Editing a minibinder against ribosomal protein L25

A tyrosine stands on a strand of 50S ribosomal protein L25 from Buchnera aphidicola, between a partly hydrophobic helical stretch and a loop bearing phenylalanine and proline. This surface is the site for a 64-residue helical binder.

Target sequence: MLKIDVLEKNRSGTNFSRNLRIKSKLPAIIYGNKQKNISIILDHDFIFNIHLQDQFYKNNLILMLNTMKYFVKVQSIHYHVFKPKLLHVDFILVDK

Starting binder: MELPEPLQAIIDQFTTPEALREYLRHAEREIRRYEKGGGKDALYARFFRALYAYALQRLEEMEQ

Computed backbone of the complex, before any changes:
Amino acid sequence: MLKIDVLEKNRSGTNFSRNLRIKSKLPAIIYGNKQKNISIILDHDFIFNIHLQDQFYKNNLILMLNTMKYFVKVQSIHYHVFKPKLLHVDFILVDK
Amino acid sequence: MELPEPLQAIIDQFTTPEALREYLRHAEREIRRYEKGGGKDALYARFFRALYAYALQRLEEMEQ
Repeated sequence: MLKIDVLEKNRSGTNFSRNLRIKSKLPAIIYGNKQKNISIILDHDFIFNIHLQDQFYKNNLILMLNTMKYFVKVQSIHYHVFKPKLLHVDFILVDK
Repeated sequence: MELPEPLQAIIDQFTTPEALREYLRHAEREIRRYEKGGGKDALYARFFRALYAYALQRLEEMEQ
């Protein structure tokens, strides 16, 4: 099961990237939380490298946000039509 | 079908042979651009090769 380190999008500015070096940001949302959706930031190049693997789509993924773990599946991906660039990823929470 | 559905969707928006041919030319240029490099370039070339193959299949289906 893939584990992916992520950042919360609305943390206090840039000072919360201390353990993650994200050079190219890819916005994403985790849906299915009872309270509200969770906005996160992914490393674009990391995701681009793994998103061509079948397990990225077929298996549950673990998103690591600080000390929290979210078990998710990829729900949708939005691509740039012409560039090798992901624009947005939607995840849906799955329960164990 | 080898290509994941989100990548198929990039190509499925092209609904005419002319649009698919234009995309095929674009993808071929991007493959040429990246195919000799390593690292991210190799990944980008692989990405466009997969889209090229799917787009070619779709074009052939349209012209049968």

The binder's first helix lies against that tyrosine, Tyr79, its second meets the target's Phe82, and its third covers the target's Asp45, Phe48, Leu52 and Pro84. Every structure here, and every gain, loss or tie, is a computed estimate rather than a measurement. Each mutant is compared with the template, the best design so far. Edits always refer to the binder.

Mutant 1. A50L enlarges a third-helix alanine that has no regular contact with the target. The predicted effect is positive, and Leu50 joins the template. The leucine only grazes the target's Leu52, so a little extra hydrophobic cover may help, though so light a contact explains little.

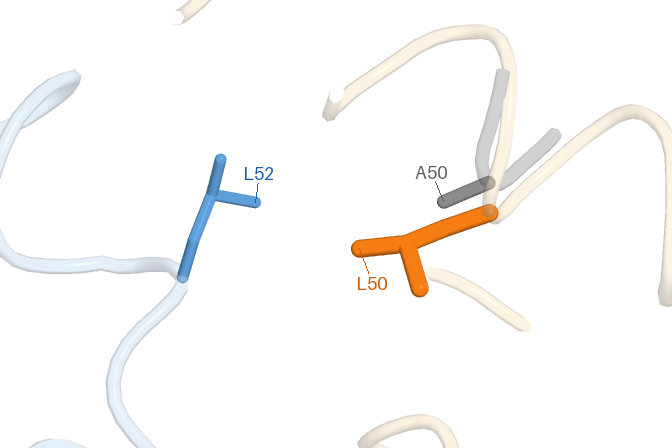
A50L beside the target's Leu52, with the old side chain gray, the new one orange and target residues blue. Dashes in these pictures mark polar contacts in a single prediction; the text counts only contacts that most of the models share.

Mutant 2. H26F replaces a second-helix histidine that rests against the target's Phe82 and hydrogen bonds to its backbone. The edit is computed to be unfavorable, so His26 stays. Phenylalanine keeps the packing but has no polar ring atoms, and the lost hydrogen bond is the likely cost.

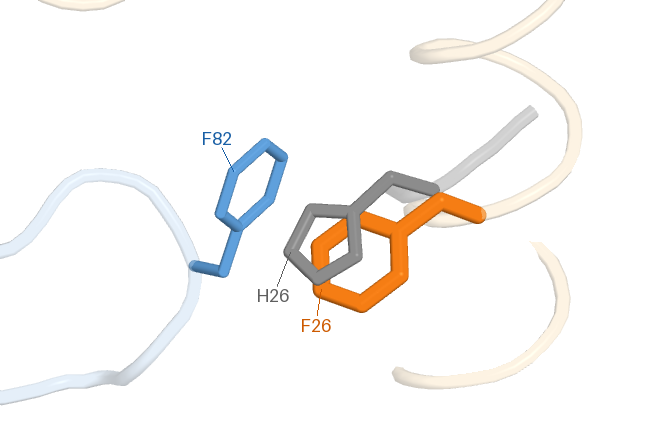
H26F next to the target's Phe82.

Mutant 3. L43Q puts an amide in place of a third-helix leucine lying against the target's Phe48 and Asn49. The predicted effect is neutral, leaving the template unchanged. Glutamine reaches the same residues, suggesting that this partly polar spot accepts either chemistry.

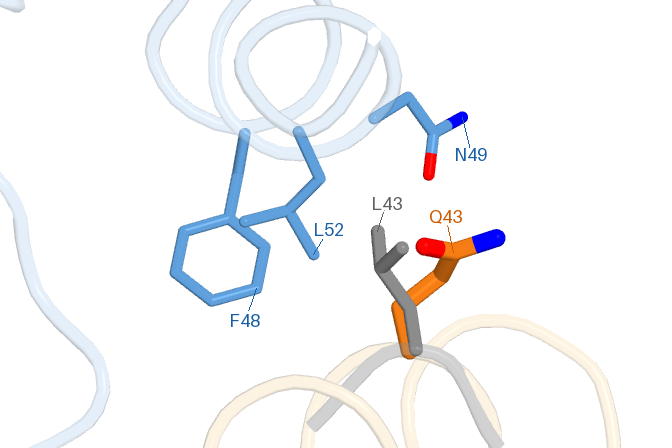
L43Q with the target's Phe48, Asn49 and Leu52.

Mutant 4. F14P alters the loop after the first helix, where phenylalanine brushes the target's Val81. The predicted effect is strongly negative, and Phe14 is kept. The mutant cannot be placed reliably on the target. Proline removes a large hydrophobic group and restricts the backbone, so it may disturb the binder's own fold.

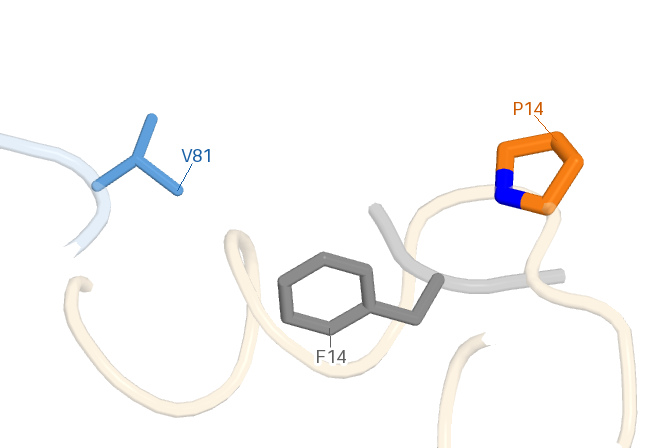
F14P near the target's Val81, with the mutant laid onto the earlier pose.

Mutant 5. M1Q, P6Q and H26F come together. Met1 skims the target's Leu52, Pro6 in the first helix sits against Tyr57, Ile77 and Tyr79, and His26 bonds to the Phe82 backbone. The set is computed to be unfavorable and is dropped. Gln1 leaves the target, Gln6 loses Tyr79, and Phe26 again lacks the hydrogen bond. H26F was unfavorable alone, so the glutamines need not be responsible.

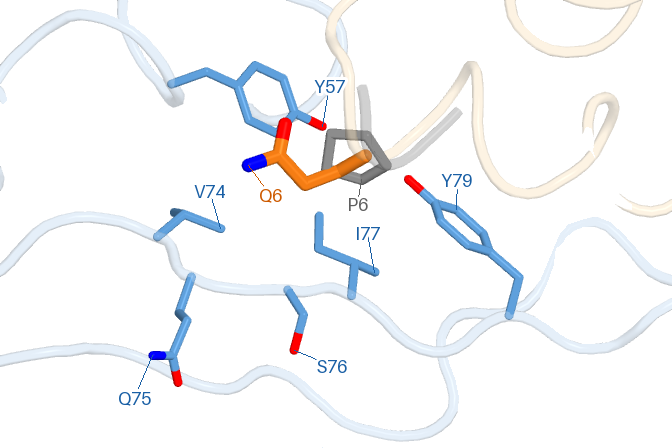
P6Q with the target's Tyr57, Val74, Gln75, Ser76, Ile77 and Tyr79.

Mutant 6. E30Q removes the charge from a second-helix glutamate at the fringe of the target's Phe82. No real change is predicted, and the template stands. Gln30 makes no lasting contact, so this charge probably matters little to the interface.

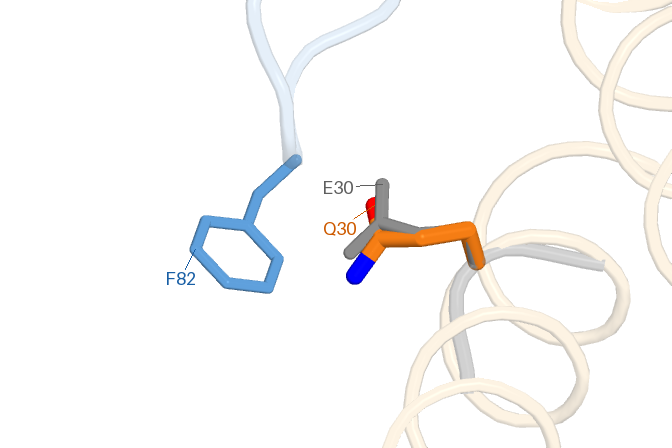
E30Q near the target's Phe82.

Mutant 7. A9P, E18K and D41E change one residue in each helix, none in sustained contact with the target. Their predicted effect is positive, and all three enter the template. The new residues also stay clear, while the binder's Pro4 gains contact with the target's Leu52. A shift in shape or overall charge could contribute, but the contacts single out no edit.

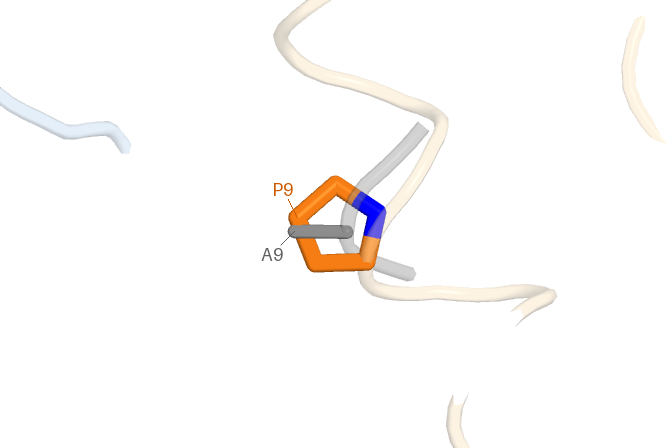
A9P, with no target residue close enough to draw.

Mutant 8. I10G strips the side chain from a first-helix isoleucine pressed against the target's Tyr79. This is computed to be highly favorable, and Gly10 is carried forward. Glycine only brushes Tyr79 and Val81, but its neighbors rearrange. Met1 settles on the target's Leu52 and Asp54 as Pro4 leaves Leu52, and Pro6 trades its packing on Ile77 and Tyr79 for Val74. The new template also shows backbone hydrogen bonds from Pro6 to Ile77 and from Leu7 to Tyr79. Removing bulk probably lets this segment fit more closely along the target's strand.

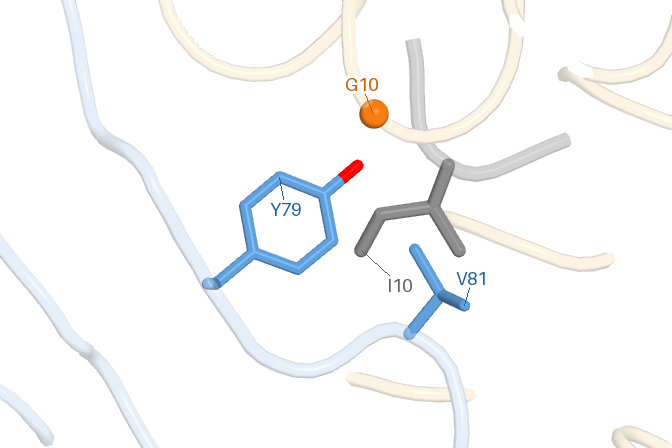
I10G beside the target's Tyr79 and Val81.

Mutant 9. K40G, F48H and L50K all fall in the third helix. Lys40 forms a salt bridge with the target's Asp45, the binder's Phe48 lies on Phe82, Lys83 and Pro84, and Leu50 grazes Leu52. The predicted effect is strongly negative, so none is adopted. The salt bridge disappears, His48 merely skims Val81, and Lys50 still grazes Leu52. The binder's Tyr23 and Arg46 also lose hydrogen bonds to the target's backbone. These combined losses plausibly explain the drop, but their shares are unknown.

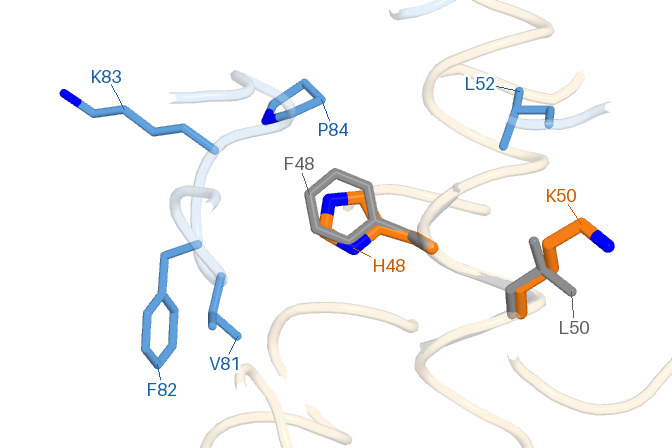
F48H and L50K with the target's Leu52, Val81, Phe82, Lys83 and Pro84.

Mutant 10. L7A, H26F and F47W span the three helices. Leu7 contacts the target's His51, Ile77 and Tyr79, His26 bonds to Phe82, and Phe47 nestles among the target's Phe48, His51, Leu52, Tyr79 and Pro84. The computed effect is about neutral, and the template holds. Ala7 retains only its backbone bond to Tyr79, Phe26 only its packing, and Trp47 every partner but Pro84. The larger ring might offset the losses, or the histidine's bond may matter less in this template.

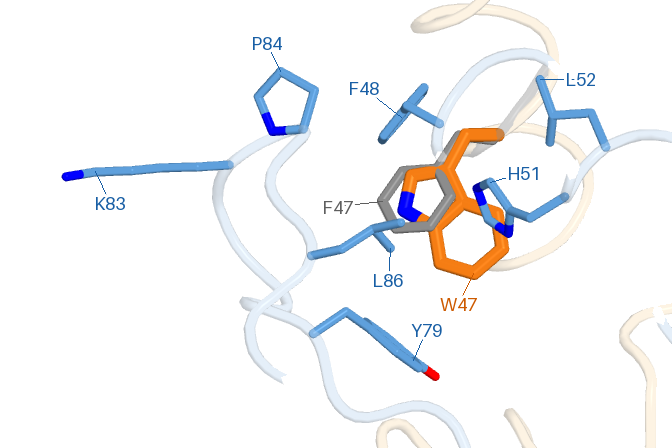
F47W among the target's Phe48, His51, Leu52, Tyr79 and Pro84.

Mutant 11. M1F, P6N and L7F rework the binder's N-terminal end. Met1 covers the target's Leu52, Gln53 and Asp54, Pro6 touches Tyr57 and runs along Val74 to Ile77, and Leu7 meets His51, Ile77 and Tyr79. The combination is computed to be very unfavorable and is set aside. Phe1 adds Tyr57, but Asn6 detaches and Phe7 keeps just the backbone bond. A looser hold on the strand is a likely cause, though no edit is isolated.

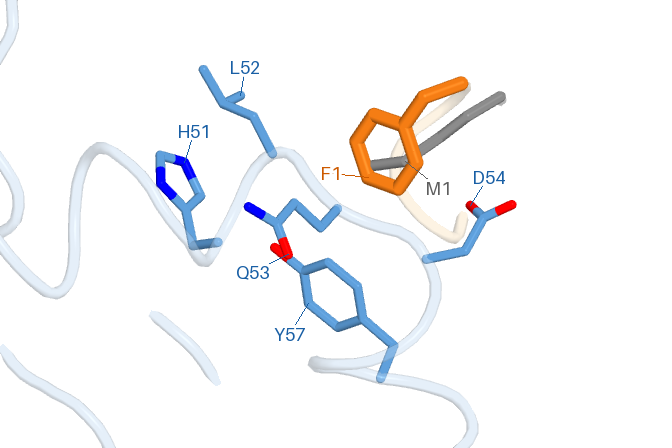
M1F with the target's His51, Leu52, Gln53, Asp54 and Tyr57.

Mutant 12. P6Q, I11V and R33K change the strand-facing proline, an isoleucine lightly touching the target's Tyr79 and Val81, and a second-helix arginine away from the interface. The prediction is essentially a tie, so the template is retained. Val11 still brushes Tyr79 and Lys33 stays clear. Gln6 contacts Tyr57, Val74 and Ser76, and its hydrogen bond to the Val74 backbone may make up for the one lost with Ile77.

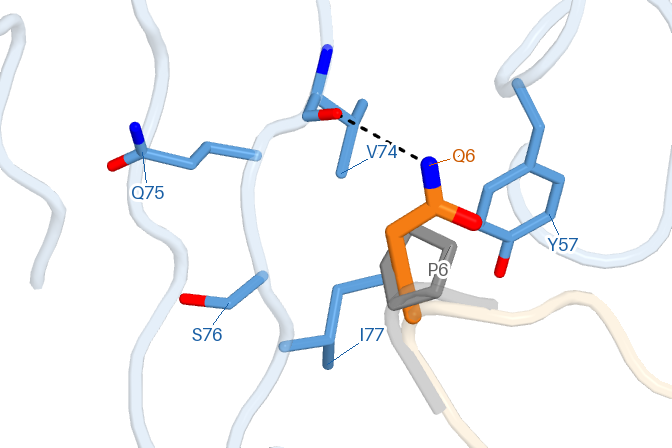
P6Q along the target's Val74 to Ile77, with Tyr57.

Mutant 13. F48I removes the binder's ring from the target's Phe82, Lys83 and Pro84. The predicted effect is negligible, and the edit is not taken up. Yet Ile48 has no persistent contact, the binder's Tyr23 loses its Val81 hydrogen bond and Phe82 packing, and Phe47 leaves Pro84. The contacts do not explain the tie, which suggests this ring is dispensable.

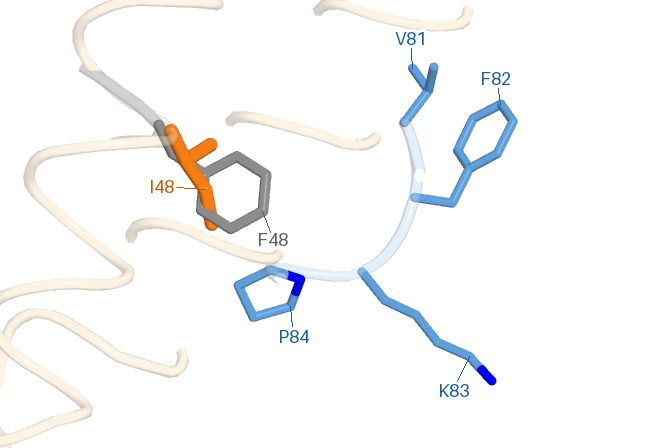
F48I beside the target's Val81, Phe82, Lys83 and Pro84.

Mutant 14. G10Q, R46A and F47I alter the glycine near the target's Tyr79, an arginine that lies on Leu52 and bonds to its backbone, and the central phenylalanine. A large negative effect is predicted, and the template is unchanged. Gln10 touches Tyr79 and bonds to the backbone there and at His80, but Leu7 loses its own bond to Tyr79. Ala46 gives up the arginine's bond, and Ile47 misses Pro84. Renewed bulk at position 10 may displace the first helix, though the other edits could matter as much.

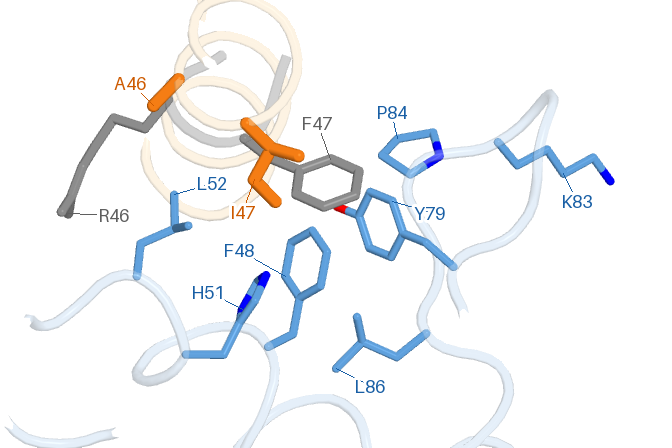
F47I and R46A with the target's Phe48, His51, Leu52, Tyr79 and Pro84.

Mutant 15. L43Q, F47Y and L51A edit the third helix, where Leu43 meets the target's Phe48, Asn49 and Leu52, Phe47 fills the center, and Leu51 leans on Tyr79. The result is computed to be sharply unfavorable, and all three are discarded. Gln43 loses Leu52, Tyr47 loses His51 and Pro84, Ala51 falls out of reach, and Pro6 slips off Val74 to Ser76. Since L43Q was neutral earlier, the added hydroxyl or the shortened leucine seems the likelier cause.

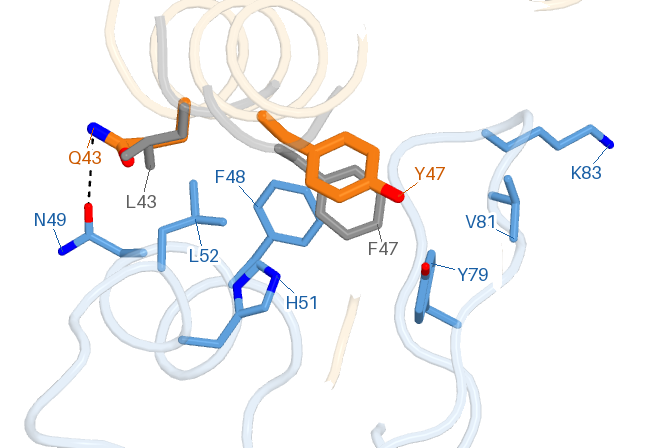
F47Y and L43Q with the target's Phe48, Asn49, His51, Leu52 and Tyr79.

Mutant 16. M1R puts a charged side chain in place of the methionine on the target's Leu52, Gln53 and Asp54. The predicted effect is neutral, so Met1 remains. Arg1 forms no stable contact, while the binder's Phe14 gains Phe82. The terminal contacts appear to be optional.

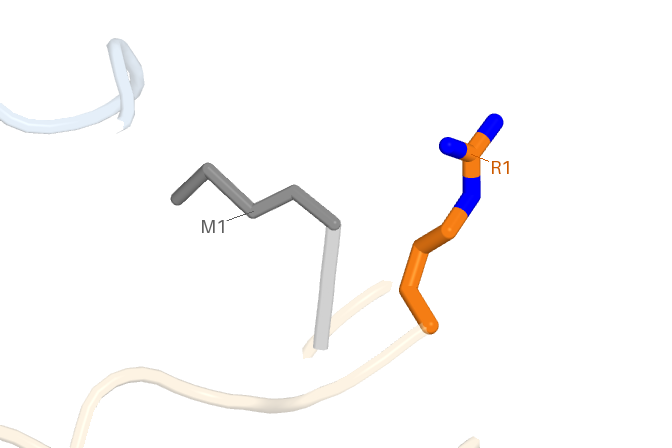
M1R, with the old binder laid onto the new pose and no target residue close enough to draw.

The best design is mutant 8, which carries A50L, A9P, E18K, D41E and I10G. It is computed to be far more favorable than the start, with a confidently modelled interface.

Final binder: MELPEPLQPGIDQFTTPKALREYLRHAEREIRRYEKGGGKEALYARFFRLLYAYALQRLEEMEQ

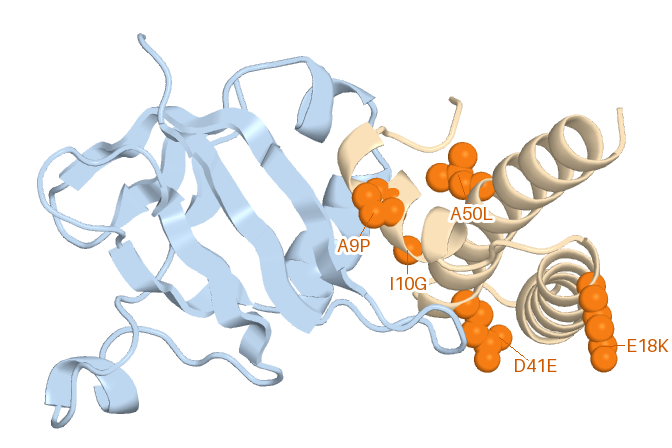
The final complex, with the target pale blue, the binder pale orange and the changed side chains as orange spheres.

The predictions favor a binder that lies close along the target's strand from Val74 to Tyr79, with glycine at position 10 and with Pro6 and Leu7 making backbone hydrogen bonds. The hydrophobic patch around the target's Phe48, Leu52 and Tyr79 appears to suit phenylalanine, or possibly tryptophan, at binder position 47, supported by leucines at 50 and 51. At the rim, His26 supplies a polar ring for the Phe82 backbone. Lys40 and Arg46 offer partners for Asp45 and the Leu52 backbone, although neither is tested alone.

Binder positions 1, 30, 43 and 48 each tolerate a substitution. The predictions argue against bulk at 10, proline at 14, phenylalanine as a lone edit at 26, and combinations that strip several contacts from the strand or the central patch.